The target is a P-II family nitrogen regulator from Nitrososphaerota.

Target sequence: MKRMEIIIPDRRLHDVSEILKDANTGGMSCYRIEGRGKVKAEAVSVGRGTMRYKPEFIPRTKVEVVVKDEQVEDLIKNLREKLGDNIGGKIFVTDVAMAVDLTTGNREESAI

Starting nanobody, numbered sequentially along the chain: QVQLQESGGGLEQPGGSLRLSCATSGVSSGIFSIGWYRQAPGKQRELVATFFSDGYTDYADFVEGRFTISRDNAKNTVYLQMNGLRPEDTAVYYCHAFVQGRRDGNAYEYWGQGTQVTVSS

Predicted complex (target, then binder):
Amino acid sequence: MKRMEIIIPDRRLHDVSEILKDANTGGMSCYRIEGRGKVKAEAVSVGRGTMRYKPEFIPRTKVEVVVKDEQVEDLIKNLREKLGDNIGGKIFVTDVAMAVDLTTGNREESAI
Amino acid sequence: QVQLQESGGGLEQPGGSLRLSCATSGVSSGIFSIGWYRQAPGKQRELVATFFSDGYTDYADFVEGRFTISRDNAKNTVYLQMNGLRPEDTAVYYCHAFVQGRRDGNAYEYWGQGTQVTVSS
């Protein structure tokens, strides 16, 4: 099993939700986060040559979902195609050693 | 069960104003985000504005400061105040939310039925 952490602009959450739903993944969780990536300082002139720069931290949404190992590559492909090249986001994939449903006691893929 | 009910659409003149309302019911845990999408004939549904659980608001670029999203928690209602209306704003406006599930930490997506906004040309 793999945990996918999908970091995207807030406005793209619906697109991610549709892709996960169409793949019949387990439940997804959402978090508000602030991220700092590679940010160019964009200097703009205000008044008599006064400059300002973009904020260092940018609000984002993180989506978390646990999926089967075999779903990961197709999900990444579909997410990239839907979201496009220039949205500014990341996907992290980590191993999940164990999953347990607290209500049923089901384990692993039966728990997600 | 979660329900989203829009109201406040109608016909308006260019430069006019409308206030859309979205009443929420059946929410037991919390709303991650709630806001508005719109769809003009022959176009894809597009984001207008969103209000997030942490108080952050996001607006589409085309809003250009003309619309304001706000929330009245006592009435379980989210508003879209639309000022400076243009013919290009003609669309069906949908309330949209991600709501946390009562028995899990998962997010679930909901849509209203939509309310028509028409701005004469």

All structures and binding outcomes described here are computed predictions, not measurements.

The first variant, p.Phe32Ile + p.Phe52His, edits two binder aromatics. Phe32 in CDR1 rests against target Leu13, Cys30, Tyr31, Arg32 and Thr61, and Phe52 in CDR2 against target Asp10 and Arg32. It is predicted to bind worse than the start. His52 keeps both partners, but Ile32 reaches only Cys30, and binder Asp54 stops packing on Arg32. Isoleucine probably cannot cover the ring's broad footprint, although neither edit is isolated.

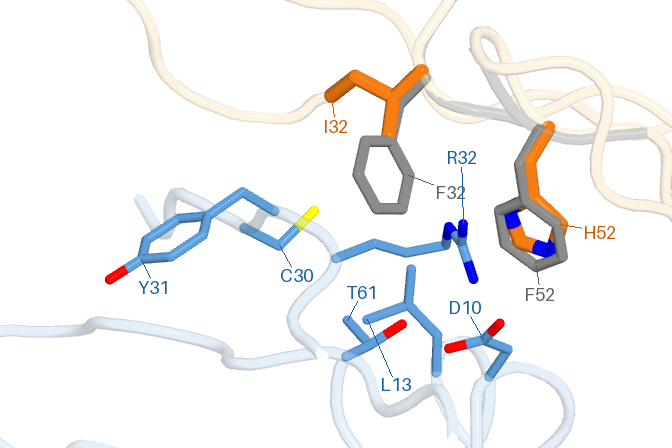
p.Phe32Ile + p.Phe52His near target Asp10, Leu13, Cys30 and Arg32, with old side chains gray, new ones orange and target residues blue. Dashes in these pictures mark polar contacts in a single prediction; only those that persist from model to model count as bonds in the text.

In p.Phe52Tyr + p.Tyr56Gln, Phe52 changes together with its CDR2 neighbor Tyr56, which lies against target Arg32 and Pro59. Predicted binding is about the same. Tyr52 preserves the original contacts, while Gln56 trades packing for a hydrogen bond to Arg32, apparently an even exchange. The start remains the running best.

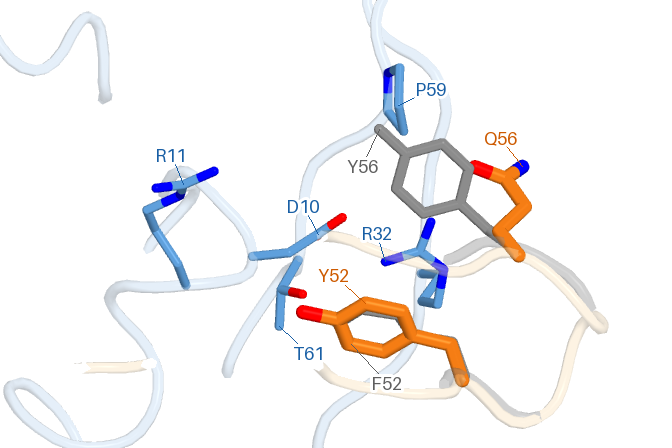
p.Phe52Tyr + p.Tyr56Gln beside target Asp10, Arg32 and Pro59.

The edit p.Glu109Asp shortens a CDR3 side chain that hydrogen-bonds to target His14. This variant comes out behind in the prediction. Asp109 loses that bond and forms a salt bridge with target Lys21, but also sits near the like charge of target Glu18. Keeping the charge without the reach seems insufficient.

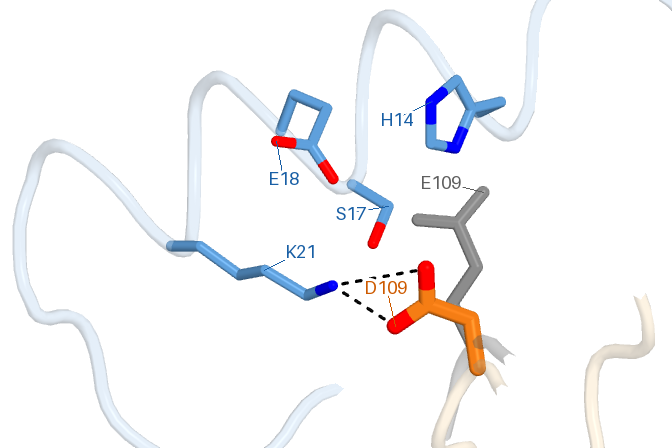
p.Glu109Asp with target His14, Glu18 and Lys21.

Also in CDR3, p.His96Met + p.Phe98Ser replaces His96, which grazes target His14, and Phe98, which nestles among target Leu13, His14, Ser17 and Met28. Predicted binding is far weaker, and the model cannot place the binder reliably. Losing a large hydrophobic ring is a plausible cause, but Met96 may contribute.

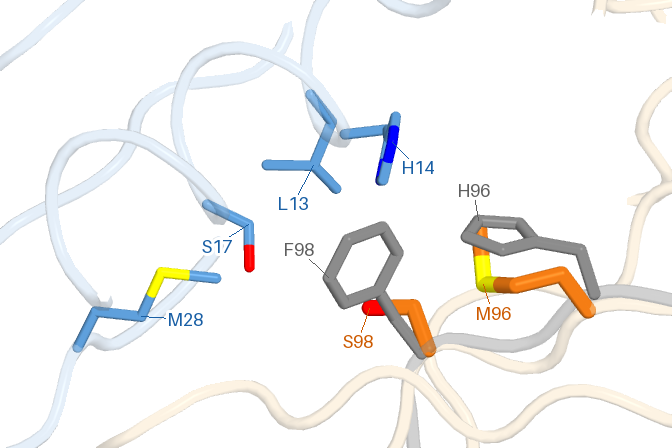
p.His96Met + p.Phe98Ser laid onto the earlier design's pose, near target Leu13, His14, Ser17 and Met28.

The variant p.Asp54Leu + p.Tyr56Phe + p.Glu109Pro alters Asp54 in CDR2, which packs and forms a salt bridge with target Arg32, along with Tyr56 (on target Arg32 and Pro59) and Glu109 (bonded to target His14). It is predicted to bind far worse, with no dependable binding geometry. Removing two polar anchors at once may be too much.

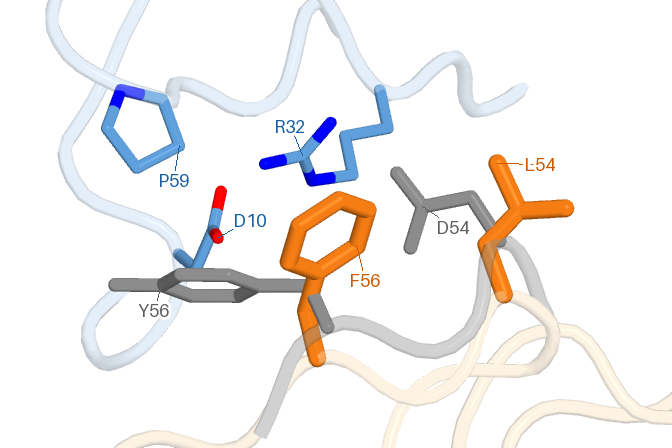
p.Asp54Leu and p.Tyr56Phe near target Asp10, Arg32 and Pro59.

With p.Phe52Asp + p.Tyr56Arg + p.Glu109His, charges replace the two rings that contact target Arg32, and histidine replaces the glutamate bonded to target His14. The variant falls far behind in the prediction, and its placement is uncertain. Asp52 could be repelled by target Asp10, and Arg56 by target Arg32, but the three edits cannot be separated.

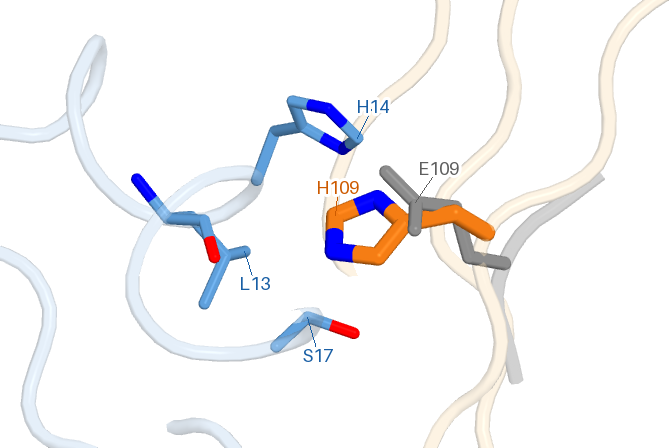
p.Glu109His laid onto the earlier design's pose, beside target Leu13, His14 and Ser17.

The single edit p.Glu109Leu puts a hydrophobic side chain in place of the hydrogen-bond partner of target His14. Predicted binding is weaker. Leu109 only brushes target His14 and Ser17. Taken with the aspartate result, this suggests that the position needs both length and a polar tip.

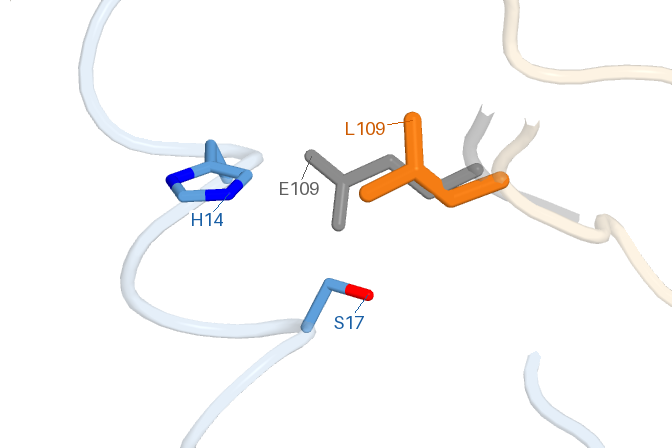
p.Glu109Leu next to target His14 and Ser17.

In p.Asp54Glu + p.Ala107Ile + p.Glu109Pro, the old residues are Asp54, paired with target Arg32, Ala107 in CDR3, whose backbone bonds to that of target Met28, and Glu109, bonded to target His14. The variant is predicted to bind worse. Glu54 keeps the salt bridge, and Ile107 keeps the backbone bond while adding packing on target Met28 and Cys30. However, Pro109 merely skims target Ser17, and binder Phe32 leaves target Thr61. The lost His14 bond may outweigh the added packing.

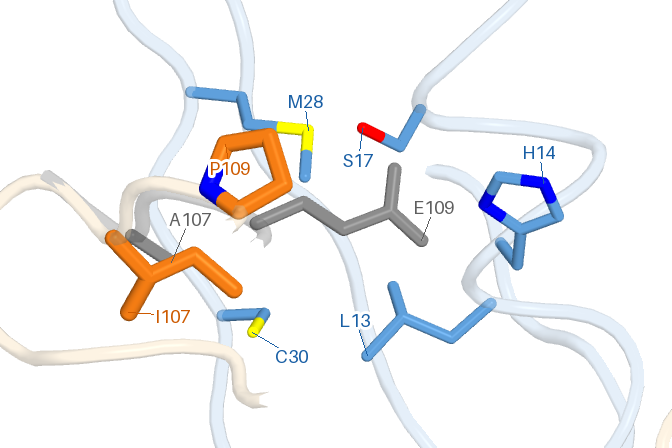
p.Ala107Ile and p.Glu109Pro near target His14, Ser17, Met28 and Cys30.

The combination p.Asp54Tyr + p.Tyr56Val + p.Phe98Ala changes two CDR2 partners of target Arg32 and the ring lodged among target Leu13, His14, Ser17 and Met28. Predicted binding is much weaker, and no trustworthy complex emerges. Alanine would leave the Phe98 site largely empty, though the missing Asp54 salt bridge could also matter.

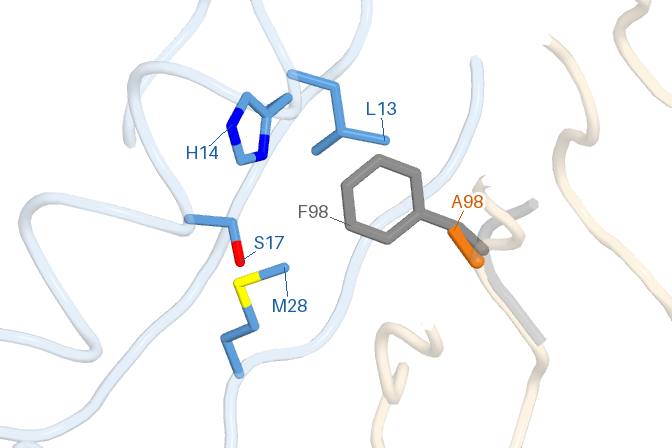
p.Phe98Ala with target Leu13, His14, Ser17 and Met28.

On its own, p.Asp54Glu lengthens the acid that pairs with target Arg32. It comes out level in the prediction. The salt bridge and packing persist, while binder Tyr56 slips off target Pro59. Either acid seems to serve, so the earlier setback with Glu54 probably arose from the accompanying edits.

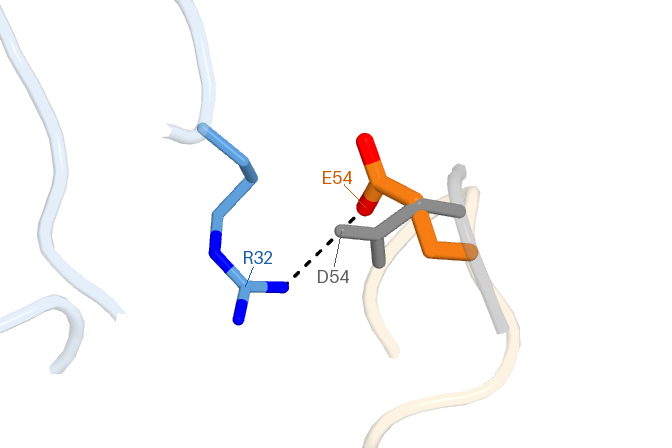
p.Asp54Glu facing target Arg32.

The edit p.Asn106Phe concerns a CDR3 residue lying against target Gly27 and Met28. It is predicted to bind better and becomes the running best. Phe106 touches the same two residues, so no new partner explains the gain. A flat, nonpolar ring probably suits the exposed glycine backbone and the methionine better than a small amide does.

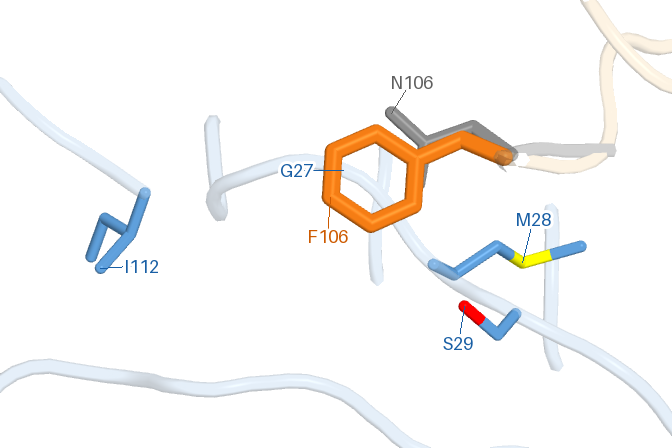
p.Asn106Phe near target Gly27, Met28 and Ser29.

On this background, p.Ser33Arg + p.Phe52Thr replaces Ser33 in CDR1, which has no stable target contact, and Phe52, which rests on target Asp10 and Arg32. Predicted binding is stronger, and both edits pass into the running best. Arg33 forms a salt bridge with target Asp10, hydrogen-bonds to its backbone and to target Thr61, and packs on Asp10 and Leu13, despite the nearby positive charge of target Arg32. Thr52 only grazes Asp10.

The surroundings adjust too. Binder Ser53 gains hydrogen bonds to Asp10 and binder Phe32 a backbone bond to Arg32, while binder Asp54 and Tyr56 let go of Arg32. The smaller threonine may make room for this polar network, so the credit belongs to the pair.

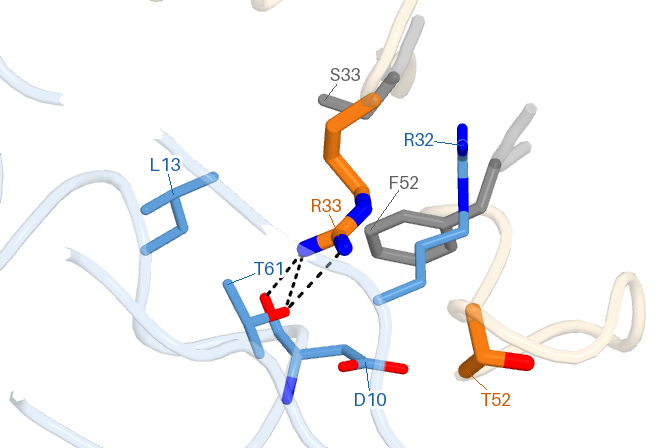
p.Ser33Arg + p.Phe52Thr among target Asp10, Leu13, Arg32 and Thr61.

The variant p.Arg33Ala + p.Thr52Phe swaps out the arginine bound to target Asp10, Leu13 and Thr61 and the threonine at the edge of Asp10. It comes out behind the running best in the prediction. Ala33 makes no lasting contact, and the new hydrogen bonds of binder Phe32 and Ser53 disappear. Binder Phe52, Asp54 and Tyr56 return to target Arg32. These look like alternative arrangements, with the one centered on Asp10 preferred.

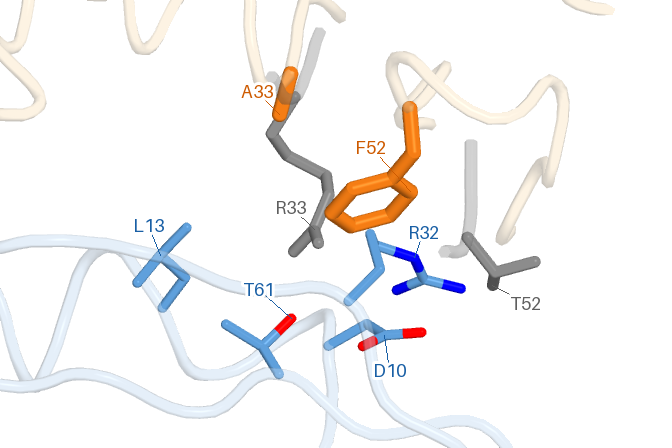
p.Arg33Ala + p.Thr52Phe with target Asp10, Leu13, Arg32 and Thr61.

The edit p.Gly101Ser adds a side chain at a CDR3 position that does not engage the target. Predicted binding is essentially unchanged. Ser101 also stays clear of the target, and the edit is not kept.

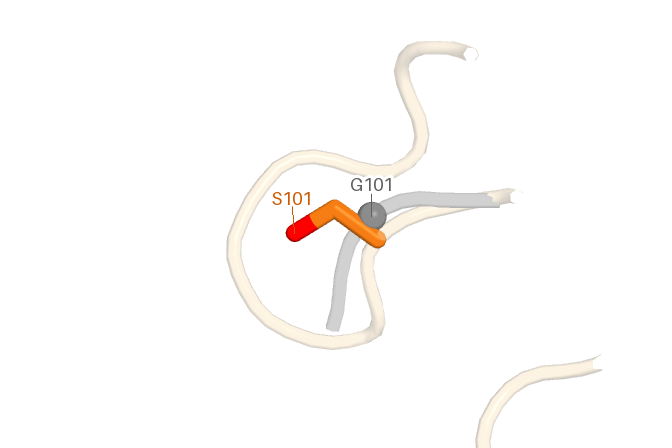
p.Gly101Ser, with no target residue close enough to draw.

In p.Tyr56Asn, the edited CDR2 tyrosine no longer has a steady target partner. This variant ties with the running best in the prediction and is set aside. Asn56 makes no contact either, suggesting that the ring is dispensable in this arrangement.

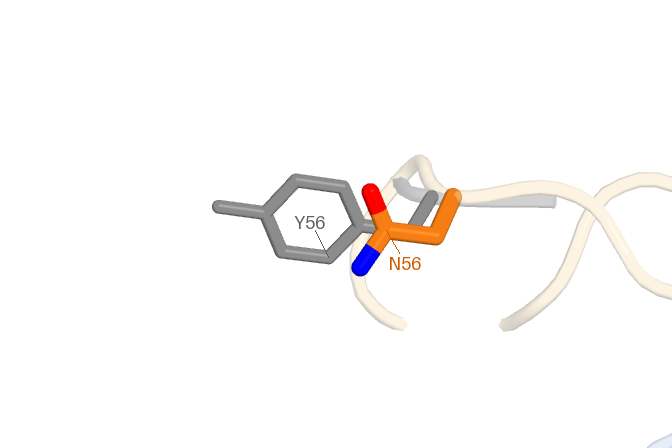
p.Tyr56Asn, with no target residue within drawing range.

Two CDR2 residues change in p.Ser53Gly + p.Asp58Glu. Ser53 hydrogen-bonds to target Asp10 and packs on target Arg32, and Asp58 forms a salt bridge with target Arg11. The variant is predicted to bind worse. Gly53 retains only slight contact with Arg32, Glu58 merely brushes Asp10 and Arg11, and binder Asp54 leaves target Pro59. Glycine lacks the hydroxyl and glutamate may be too long, and either could account for the decline.

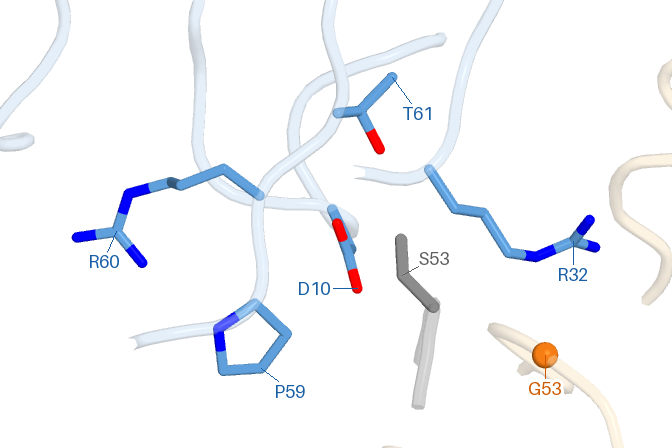
p.Ser53Gly near target Asp10, Arg32 and Pro59.

The variant p.Tyr56Asn + p.His96Asn + p.Gly101Ser combines two edits at non-contacting positions with replacement of His96, which now packs on target His14. It comes out ahead in the prediction, and all three edits enter the running best. None of the new residues holds a target contact, so the contacts do not explain the gain. Because the other two edits were neutral singly, Asn96 is the likeliest contributor, perhaps by easing crowding around His14, though a joint effect remains possible.

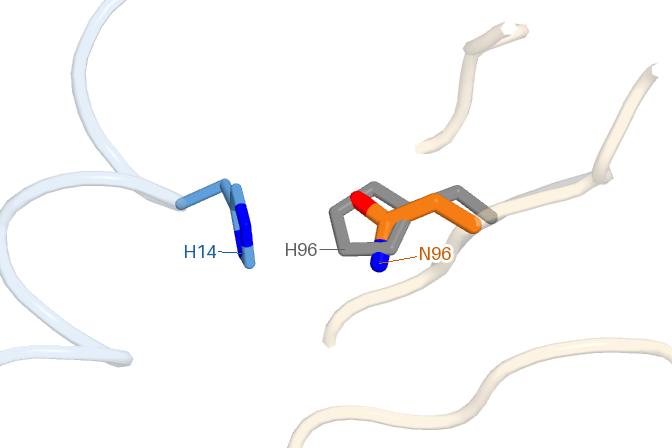
p.His96Asn beside target His14.

In p.Asp58Thr + p.Phe98His, the edits fall on the salt-bridge partner of target Arg11 and the ring packed among target Leu13, His14, Ser17 and Met28. Predicted binding is far weaker, with no reliable docked arrangement. Histidine may be too polar for this partly hydrophobic patch, but threonine also removes a charge pair, leaving the cause unresolved.

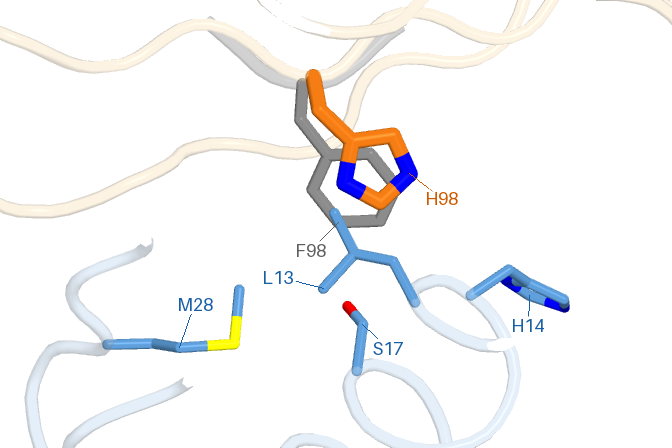
p.Phe98His laid onto the earlier design's pose, among target Leu13, His14, Ser17 and Met28.

The pair p.Arg33Gly + p.Glu109Pro replaces Arg33, bound to target Asp10, Leu13 and Thr61, and Glu109, which now hydrogen-bonds to both His14 and Ser17 of the target. It is predicted to bind far worse, and the model finds no convincing placement. Neither new residue can supply those side-chain bonds, so two separate anchors are probably lost together.

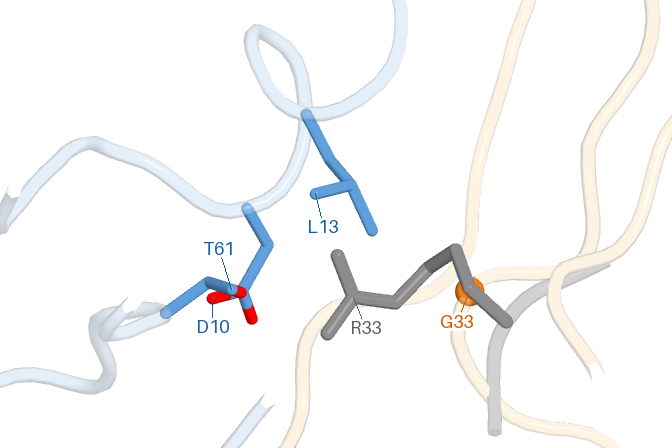
p.Arg33Gly near target Asp10, Leu13 and Thr61.

The best design overall carries p.Ser33Arg + p.Phe52Thr + p.Tyr56Asn + p.His96Asn + p.Gly101Ser + p.Asn106Phe. It is predicted to bind far better than the start, through a confidently modelled interface.

Final sequence: QVQLQESGGGLEQPGGSLRLSCATSGVSSGIFRIGWYRQAPGKQRELVATFTSDGNTDYADFVEGRFTISRDNAKNTVYLQMNGLRPEDTAVYYCNAFVQSRRDGFAYEYWGQGTQVTVSS

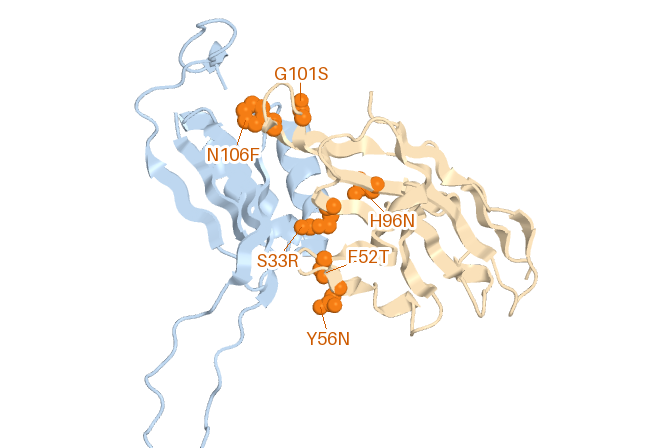
The final complex, with the target pale blue, the binder pale orange and side chains that differ from the start as orange spheres.

Against this target, the predictions favor aromatic packing combined with polar side chains of suitable length. Phenylalanine suits binder position 32, spanning target Leu13, Cys30 to Arg32 and Thr61; position 98, among target Leu13, His14, Ser17 and Met28; and position 106, over target Gly27 and Met28. The evidence is most direct for 106, since 32 and 98 were changed only alongside other residues.

Around target Asp10, the favored set is binder Arg33, a small Thr52 and the hydrogen-bonding Ser53, with Asp58 pairing with target Arg11. Binder Glu109 supplies the reach and polarity for target His14 and Ser17. The backbone bond from binder Ala107 to target Met28 persists in the final design, as does the framework packing of binder Tyr37 and Trp111 on target His14 and of binder Leu47 on target Arg11, though these framework residues were never varied. Binder positions 56 and 101 appear tolerant, and Asn96 may help indirectly.

The predictions disfavor smaller or more polar residues in place of Phe98, a shorter or nonpolar residue at 109, and trading the Arg33 and Thr52 pair for the earlier contacts with target Arg32. Above all, they argue against removing several anchors at once.